Target, ADP-ribose pyrophosphatase from Paenibacillus: MIKEEQPHKYHVLARGVILTDNHLLVAHCIGMDNTFLPGGHVEFHESIRTSLYREINEELGLISEVGPYIGAVEAEHEDEGTYHQEINHIFITKLENADYRKNPESKESHLEFYWIPINEMDRHNLLPQPMRKIIENYINDVEGPFFESTFEEV

Starting antibody Fv: VH: EVKLEESGGGLVQAGGSMKLSCVASGFTFSDYIINWVRQSPEKGLEWVAEIWRERSNYATHYAESVKGRFSISRDDSRSTVYLQMNNLRAEDTGIYYCTRMHPIGKNGEEYWGQGTSVTVSS VL: DIVLTQSPASLAVSPGQRATISCRPSESVLSDRIYFMNWFQQKPGQPPKLLIYAASKLASGVPARFTGSGSGTDFSLNIHPMEEDDIAMYFCQQSKLVHRTFGGGTKLEIK

Predicted complex (target, then binder):
């Protein structure tokens, strides 16, 4: 639903679940209170998988293997008077030679990346919050694909 | 209030060494990435080095012009960042500023110290 | 590194008129739908002061007569109306990459 008085945008995002030794790689925008999965916007003329591969390379300088699709999370937020709605498409993603004891270096000045224990997603405020359920379902071998939403369901 | 106070500048001969310090106050120092930026009349503003937080293993990055000669470090318990400058060249002459990034989304250096002057004589 | 080509090198503007300064990056400064292009003002004897971040957002305490705009490969700083207090050097800066870079600067003077 579009309100004529408020600017609005819709975003399609690709996100990677990167796991090693019971640790999850998260991204953090420096100065914010939350973490999120590595990835970013799907660009025009690019597949979602290609966008995820490209974003990881741009942000980390690393080559990734984008694996199985496990689901999506829809979410909303407001930023300086603009309403944002987003859909996050989530893929299992691998980095070669990952070691949870060494956080990857960022190529972008506003982002840092670090490993968290998989049982500490709440403590590290991983958002959107339903993302945590999708990851938990995957590691507990619940059959997918999964869909979660921050919207209140009727 | 946020304060950044540089010290350690002065006159040095080419090939020599010098160590700059920057003492910070007014914020939780360990939460921030700290930079050195220098300025000269001929080259203008030039980012020199940065040091990241403990969470990022204190990762460091350097401008190509100083890589291998300069070393940035920090002591979070003293809220201090250092710049060790070795094998100094005439083109390293300038005012060296200690800077802290914008608190949300790292959109440039929001806080700057007053600077410390470095003059490298040949 | 991303090279920022800033123009003009010097500009003289009468009080009350518009000053426009251009900055052109050699490659994209866009990440996460944000243009990481910043503008700094430096008055004589002082360190640089942040004016504009994210291409168009005013830093705290900066007067609304300063306007940042642009996208893609063309960014500008506008000052309207020009005041004597605005005599300074102005620099653009990209902060997308950890290897940050600055434009060459523009000296703004009273005509």
């Amino acid at each position: 639903m579009i309100k004529e008085e408020q600017p609005h945008k819709y975003h399609v995002l690709a996100r990677g679940v990167i796991l090693t030794d019971n640790h999850l790689l998260v991204a953090h925008c420096i100065g914010m209170d939350n973490t999120f999965l590595p990835g970013g916007h799907v660009e025009f003329h690019e597949s979602i998988r290609t966008s995820l591969y490209r974003e990881i390379n741009e942000e980390l300088g690393l080559i990734s293997e984008v694996g199985p699709y496990i689901g999506a999370v829809e979410a909303e937020h407001e930023d300086e008077g603009t309403y944002h709605q987003e859909i996050n498409h989530i893929f299992i993603t691998k980095l070669e030679n990952a070691d949870y004891r060494k956080n990857p270096e960022s190529k972008e000045s506003h982002l840092e990346f670090y490993w968290i224990p998989i049982n500490e997603m709440d403590r590290h405020n991983l958002l959107p919050q339903p993302m945590r359920k999708i990851i938990e379902n995957y590691i507990n071998d619940v059959e997918g694909p999964f869909f979660e939403s921050t919207f209140e369901e009727v | 209030e946020v304060k950044l106070e540089e010290s350690g500048g002065g006159l040095v001969q080419a090939g020599g060494s010098m160590k700059l310090s920057c003492v910070a106050s007014g914020f939780t120092f360990s939460d921030y990435i700290i930079n050195w930026v220098r300025q000269s009349p001929e080259k203008g503003l030039e980012w020199v080095a940065e040091i990241w937080r403990e969470r990022s293993n204190y990762a460091t990055h350097y401008a190509e012009s100083v890589k291998g000669r300069f070393s940035i470090s920090r002591d979070d318990s003293r809220s201090t960042v250092y710049l060790q400058m070795n094998n100094l060249r005439a083109e390293d002459t300038g005012i060296y500023y200690c800077t802290r990034m914008h608190p949300i989304g790292k959109n440039g250096e929001e806080y700057w110290g007053q600077g410390t002057s470095v003059t490298v004589s040949s | 590194d991303i090279v920022l080509t800033q123009s003009p090198a010097s500009l003289a503007v009468s009080p009350g008129q518009r000053a426009t300064i251009s900055c052109r990056p050699s490659e994209s400064v866009l990440s996460d739908r944000i243009y990481f292009m910043n503008w700094f003002q430096q008055k004589p004897g002082q360190p640089p002061k942040l004016l504009i971040y994210a291409a168009s957002k005013l830093a705290s305490g900066v007067p609304a007569r300063f306007t940042g705009s642009g996208s893609g490969t063309d960014f500008s700083l506008n000052i309207h109306p020009m005041e004597e207090d605005d005599i300074a050097m102005y620099f653009c800066q990209q902060s997308k990459l950890v290897h940050r870079t600055f434009g060459g600067g523009t000296k703004l003077e009273i005509k």

The site centred on the target loop from R101 to H110 and the strand that follows it, with I30, G31, M32, H41 and E80 also within reach. Heavy CDR-H2 lay against target N103 and E112, CDR-H3 near I30, and light CDR-L1 and CDR-L3 along K107 to H110.

Every structure and binding outcome here was predicted by computation, and none was measured. Residues are numbered sequentially along each chain, without an antibody numbering scheme. Each variant was built on, and compared with, the best design so far, called the incumbent.

## Variant 1: light S31A

Predicted affinity for the target after light S31A was reduced. In CDR-L1, light S31 had hydrogen-bonded to target E108, whereas alanine only grazed E108 and H110. Heavy W52 also lost its packing on target S106 and S109. Removing the hydroxyl probably cost a useful anchor on the loop.

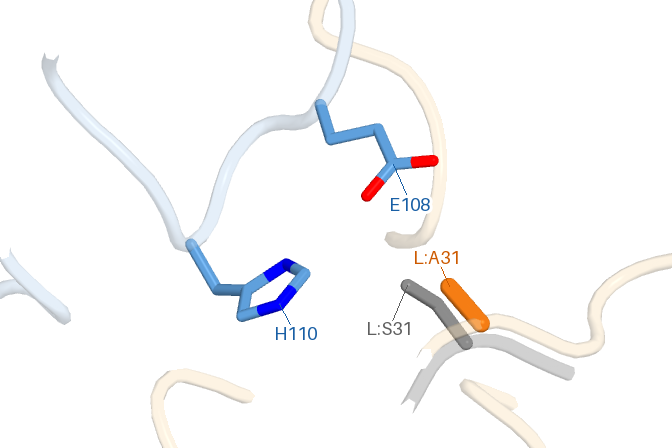
Light S31A beside target E108 and H110, with the old side chain in gray, the new one in orange and target residues in blue. In every panel, a dashed line is a polar contact in that particular model; the text counts only contacts that most of the models share.

## Variant 2: heavy P103T

Modelling of heavy P103T indicated improved binding. The CDR-H3 proline had only brushed target I30 and G31, but threonine packed against I30, although heavy W52 lost contact with target S109. A closer fit to this hydrophobic side chain, or a less constrained backbone, may have helped. This variant became the incumbent.

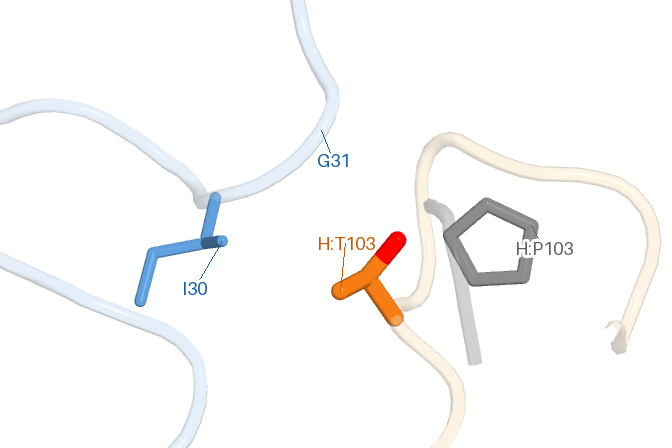
Heavy P103T with target I30 and G31.

## Variant 3: heavy S56V and N57T

After heavy S56V and N57T, computed binding remained comparable. Valine, like serine, made only glancing contact from CDR-H2. Threonine gave up the hydrogen bond from heavy N57 to the target N103 backbone, which suggested that this bond was dispensable. The incumbent stayed.

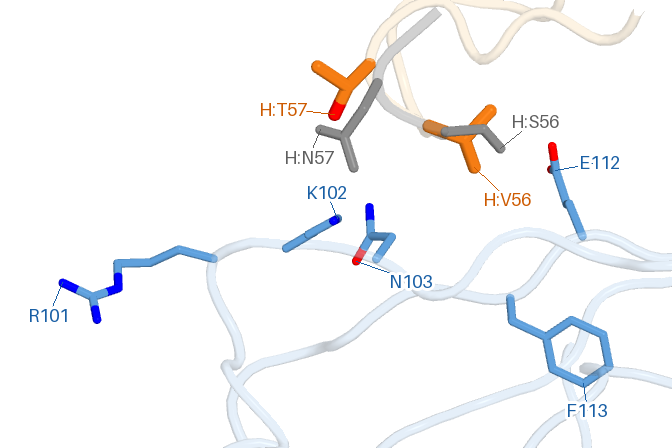
Heavy S56V and N57T with target R101, K102, N103, E112 and F113.

## Variant 4: heavy T103A and light K96R

According to the prediction, the variant with heavy T103A and light K96R bound about as well as the incumbent. Alanine still packed on target I30. In CDR-L3, arginine kept the backbone hydrogen bond to target S109 and added a salt bridge to E108. The extra charge pair brought no net benefit, and neither substitution was kept.

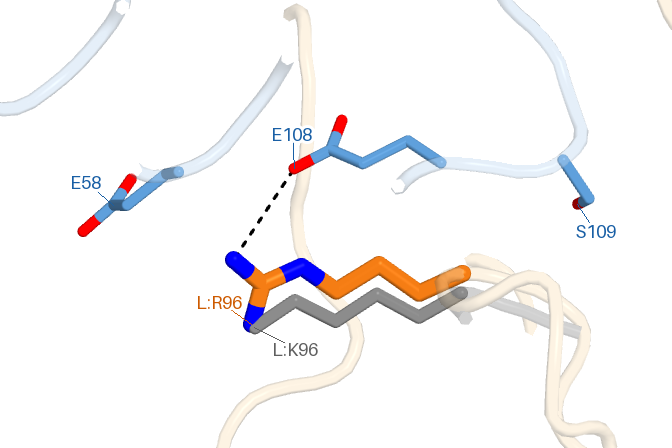
Light K96R with target E58, E108 and S109.

## Variant 5: light V98E

Expected affinity after light V98E fell. The CDR-L3 valine had packed on target E108 and S109 and shared a backbone hydrogen bond with K107. Glutamate lost these contacts, and light D32 lost its hydrogen bond to target H110. A carboxylate was probably a poor replacement for a compact nonpolar group beside the acidic E108.

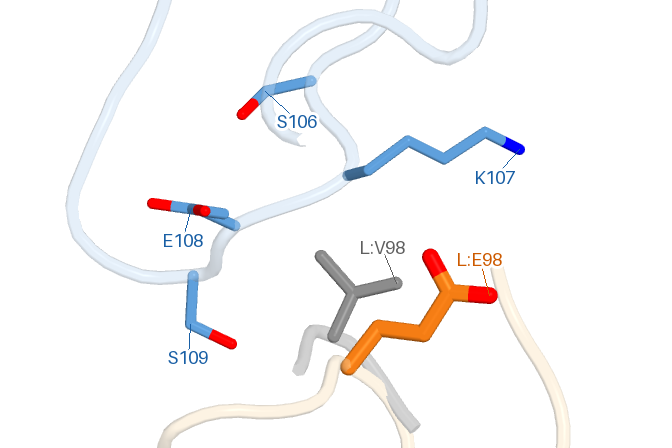
Light V98E with target S106, K107, E108 and S109.

## Variant 6: heavy R55N and light S31D

Modelling of heavy R55N with light S31D indicated severely impaired binding. Asparagine retained the CDR-H2 contacts with target N103 and Y114 but lost the salt bridge to E112. Aspartate replaced the serine's hydrogen bond to target E108 with a negative charge near E55, E58 and E108. Both lost attraction and new repulsion were plausible causes, and their shares could not be separated.

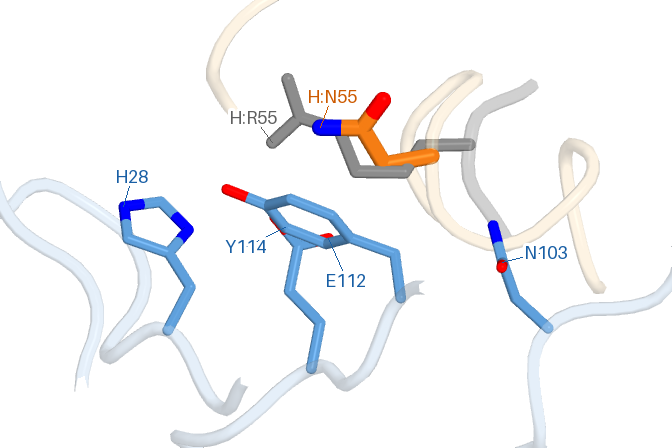
Heavy R55N with target H28, N103, E112 and Y114.

## Variant 7: heavy A59H and K106F

With heavy A59H and K106F, predicted binding stayed much the same. Histidine packed on target E105 as alanine had, and the CDR-H3 phenylalanine reached I30 as well as G31. Light D32 exchanged its hydrogen bond to target H110 for one to H41. The larger rings were accommodated without an evident advantage and were not kept.

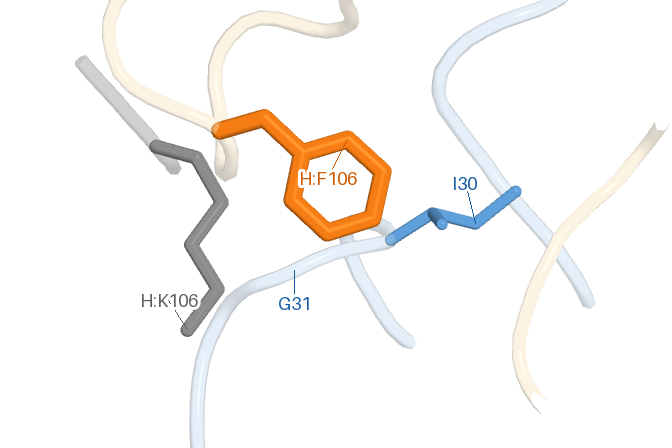
Heavy K106F with target I30 and G31.

## Variant 8: light S31N and F36R

The variant with light S31N and F36R was predicted to bind worse than the incumbent. Asparagine preserved the hydrogen bond to target E108, while arginine still packed on H110 and added a hydrogen bond to it. These contacts did not explain the decline. Serine's small size or phenylalanine's ring may have mattered more than additional polar interactions.

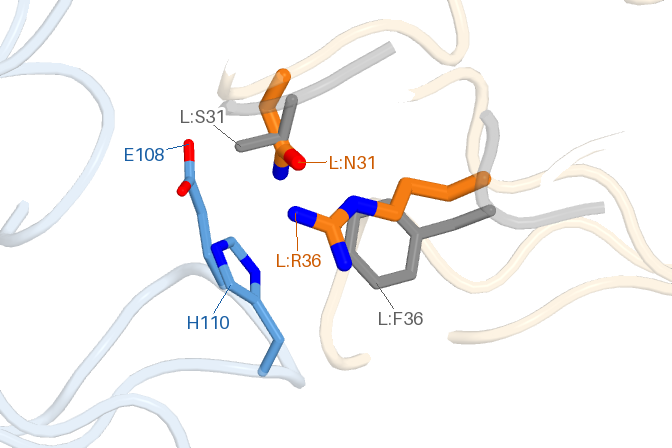
Light S31N and F36R with target E108 and H110.

## Variant 9: heavy N57D and light R33E

Computed affinity after heavy N57D and light R33E improved. Aspartate kept the hydrogen bond to the target N103 backbone. In CDR-L1, arginine had packed on and hydrogen-bonded to target H41, whereas glutamate packed on H11 and H41 and formed a salt bridge with K9. An acid plausibly suited this lysine and histidine patch, though neither substitution was tried alone. Both entered the incumbent.

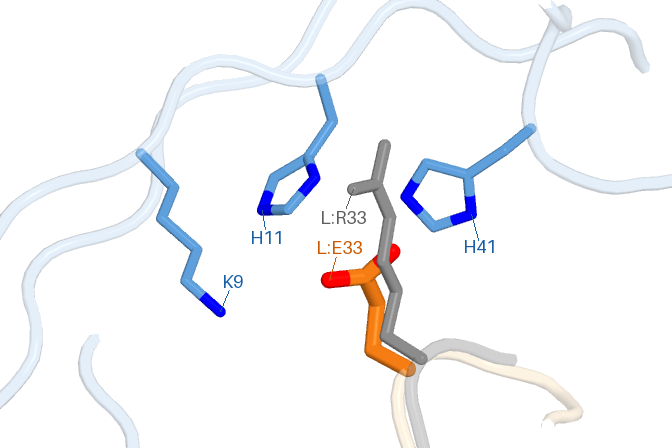
Light R33E with target K9, H11 and H41.

## Variant 10: heavy G105I

Modelling of heavy G105I showed essentially unaltered binding. The CDR-H3 glycine had lain in faint contact with target I30, G31 and M32, and isoleucine packed on G31. There was evidently room for a side chain, but hydrophobic bulk alone seemed to add little. Glycine was retained.

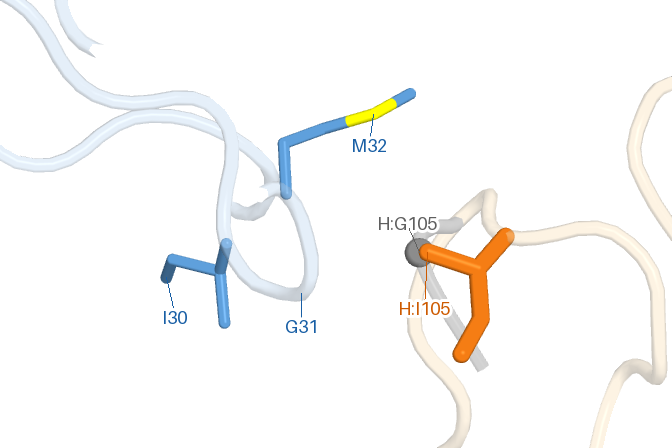
Heavy G105I with target I30, G31 and M32.

## Variant 11: heavy R53N and light K96R

Following heavy R53N and light K96R, predicted binding deteriorated sharply. The CDR-H2 salt bridge to target E112 became a hydrogen bond from a neutral side chain. Light R96 formed salt bridges with target E58 and E108, while light D32 lost its bond to H110. Since K96R had been tolerated in variant 4, the missing charge at heavy 53 was the likelier cause.

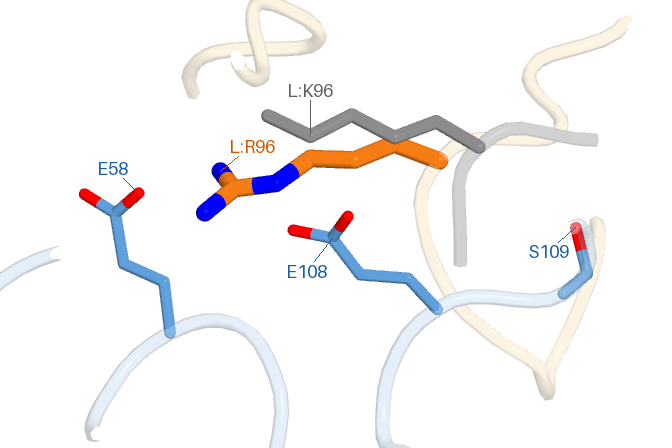
Light K96R with target E58, E108 and S109.

## Variant 12: heavy T103L and light R100S

By prediction, the variant with heavy T103L and light R100S bound much like the incumbent. Leucine packed on target I30, as threonine and alanine had. Light R100 had only skimmed target S109, so serine had little to lose, and a backbone hydrogen bond to S109 shifted from light S95 to L97. Neither substitution was carried forward.

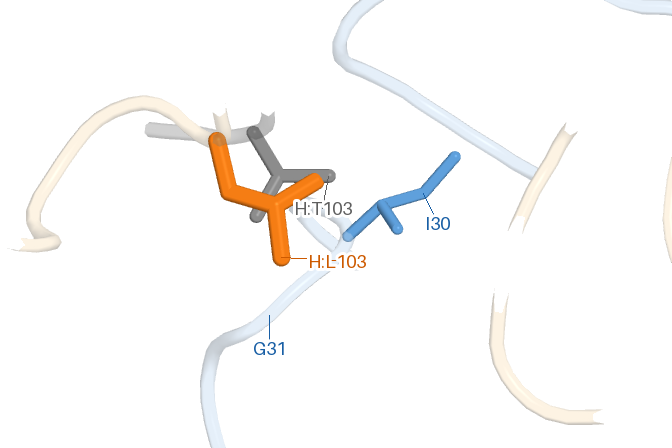
Heavy T103L with target I30 and G31.

## Variant 13: heavy S56P

Predicted affinity after heavy S56P was about the same. Serine had hydrogen-bonded to target E112 in this incumbent, and proline instead packed on N103. Neighbouring heavy W52 and R55 shed some contacts without a net penalty. As in variant 3, heavy 56 appeared permissive, and serine stayed.

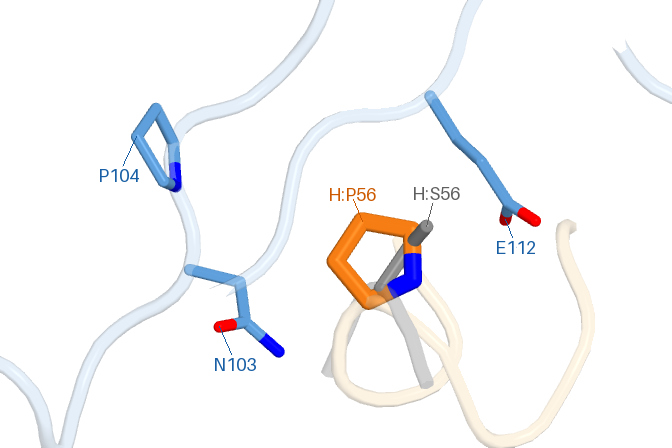
Heavy S56P with target N103, P104 and E112.

## Variant 14: heavy G105A and light S31Y

Modelling of heavy G105A with light S31Y indicated impaired binding. Alanine gained packing on target G31 and M32. Tyrosine packed on target E59, H110 and L111 but lost the hydrogen bond to E108, and light D32 lost its bond to H110. Given the tolerance of isoleucine at heavy 105, the bulky tyrosine was the more probable liability.

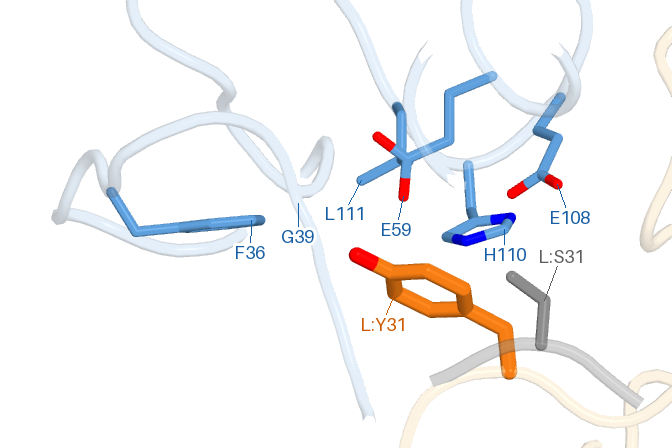
Light S31Y with target F36, G39, E59, E108, H110 and L111.

## Variant 15: heavy I104L and G105D

After heavy I104L and G105D, computed binding improved. Leucine, like isoleucine, touched the target only lightly, while aspartate packed on G31 and M32. Light E33 also gained a hydrogen bond to target H41. Alanine had made the same packing contacts in variant 14, so the gain might instead have involved the charge or the shape of CDR-H3. The pair entered the incumbent, with neither substitution isolated.

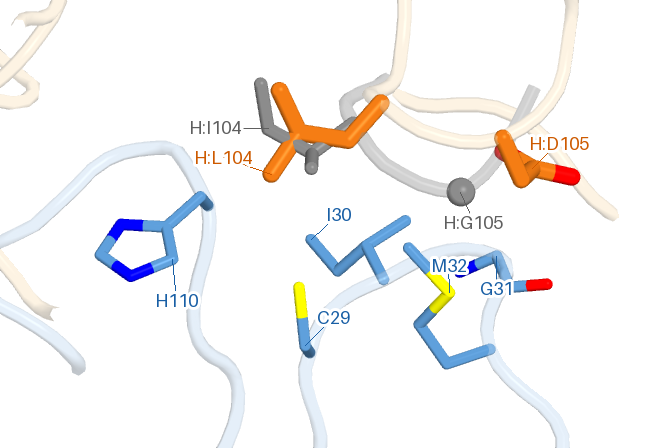
Heavy I104L and G105D with target C29, I30, G31, M32 and H110.

## Variant 16: heavy R55Q and D105H

The variant with heavy R55Q and D105H was predicted to bind less well than the incumbent. Glutamine held on to target N103 and Y114 but lost both the packing and the salt bridge with E112. Histidine kept target M32 and lost G31. Either change could have contributed, and new hydrogen bonds from heavy D57 to target N103 and heavy H61 to target E105 did not compensate.

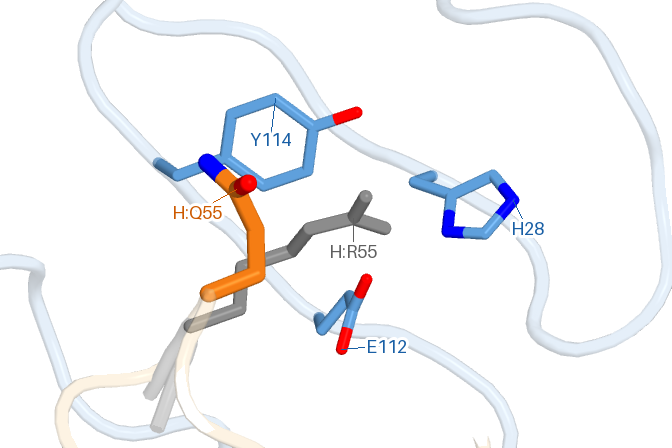
Heavy R55Q with target H28, E112 and Y114.

## Variant 17: heavy W52R and R55I

Expected affinity after heavy W52R and R55I was effectively unchanged. Tryptophan had packed on target I30, S106, L111 and E112, whereas arginine hydrogen-bonded to the backbone of E108, S109 and L111. Isoleucine kept target N103 and Y114 but lost the E112 salt bridge. That bridge was therefore not indispensable, perhaps because the new arginine made up for it. The incumbent stayed.

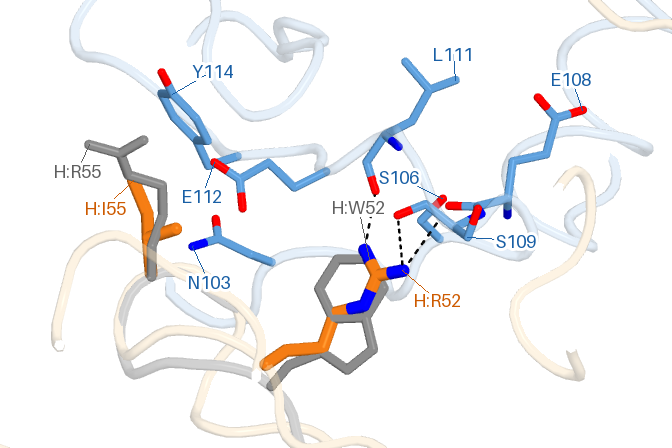
Heavy W52R and R55I with target N103, S106, E108, S109, L111, E112 and Y114.

## Final design

The best design was variant 15, carrying heavy N57D, P103T, I104L and G105D, and light R33E. It had a confidently modelled interface and was predicted to bind far better than the start.

Final sequence: VH: EVKLEESGGGLVQAGGSMKLSCVASGFTFSDYIINWVRQSPEKGLEWVAEIWRERSDYATHYAESVKGRFSISRDDSRSTVYLQMNNLRAEDTGIYYCTRMHTLDKNGEEYWGQGTSVTVSS VL: DIVLTQSPASLAVSPGQRATISCRPSESVLSDEIYFMNWFQQKPGQPPKLLIYAASKLASGVPARFTGSGSGTDFSLNIHPMEEDDIAMYFCQQSKLVHRTFGGGTKLEIK

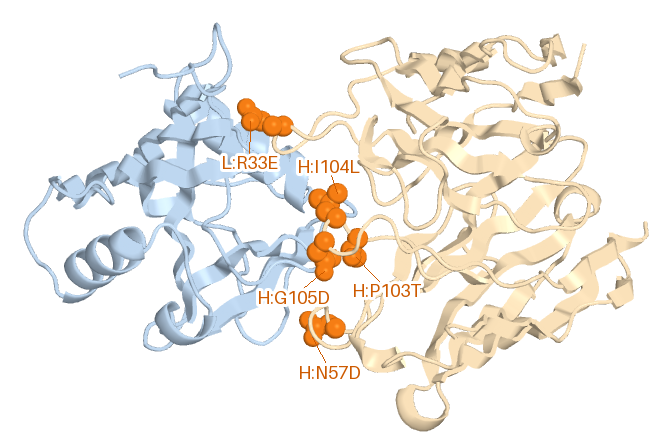
The final complex, with the target in pale blue, the binder in pale orange and side chains that differ from the start as orange spheres.

## What the predictions favored

The predictions favored positive charge facing target E112, most clearly from heavy R53. Heavy R55 supplied a second salt bridge and W52 broad aromatic packing, and R55 was replaced without loss only alongside W52R. Along the target loop from K107 to H110, they favored a small hydroxyl at light 31, a compact nonpolar residue at light 98, and the backbone hydrogen bonds of CDR-L3. Light F36 remained against H110.

Near target I30 to M32, heavy 103 did better as threonine than as proline, and alanine and leucine appeared to serve similarly. Heavy L104 and D105 were favored as a pair. So were heavy D57, at the target N103 backbone, and light E33, whose final contacts were with target H11 and H41.

The changes to avoid, on these predictions, were new acids near target E108, replacement of light S31, and removal of positive charge from CDR-H2 without compensation. Extra bulk at heavy 59 or 106 and extra salt bridges from light 96 showed no predicted benefit.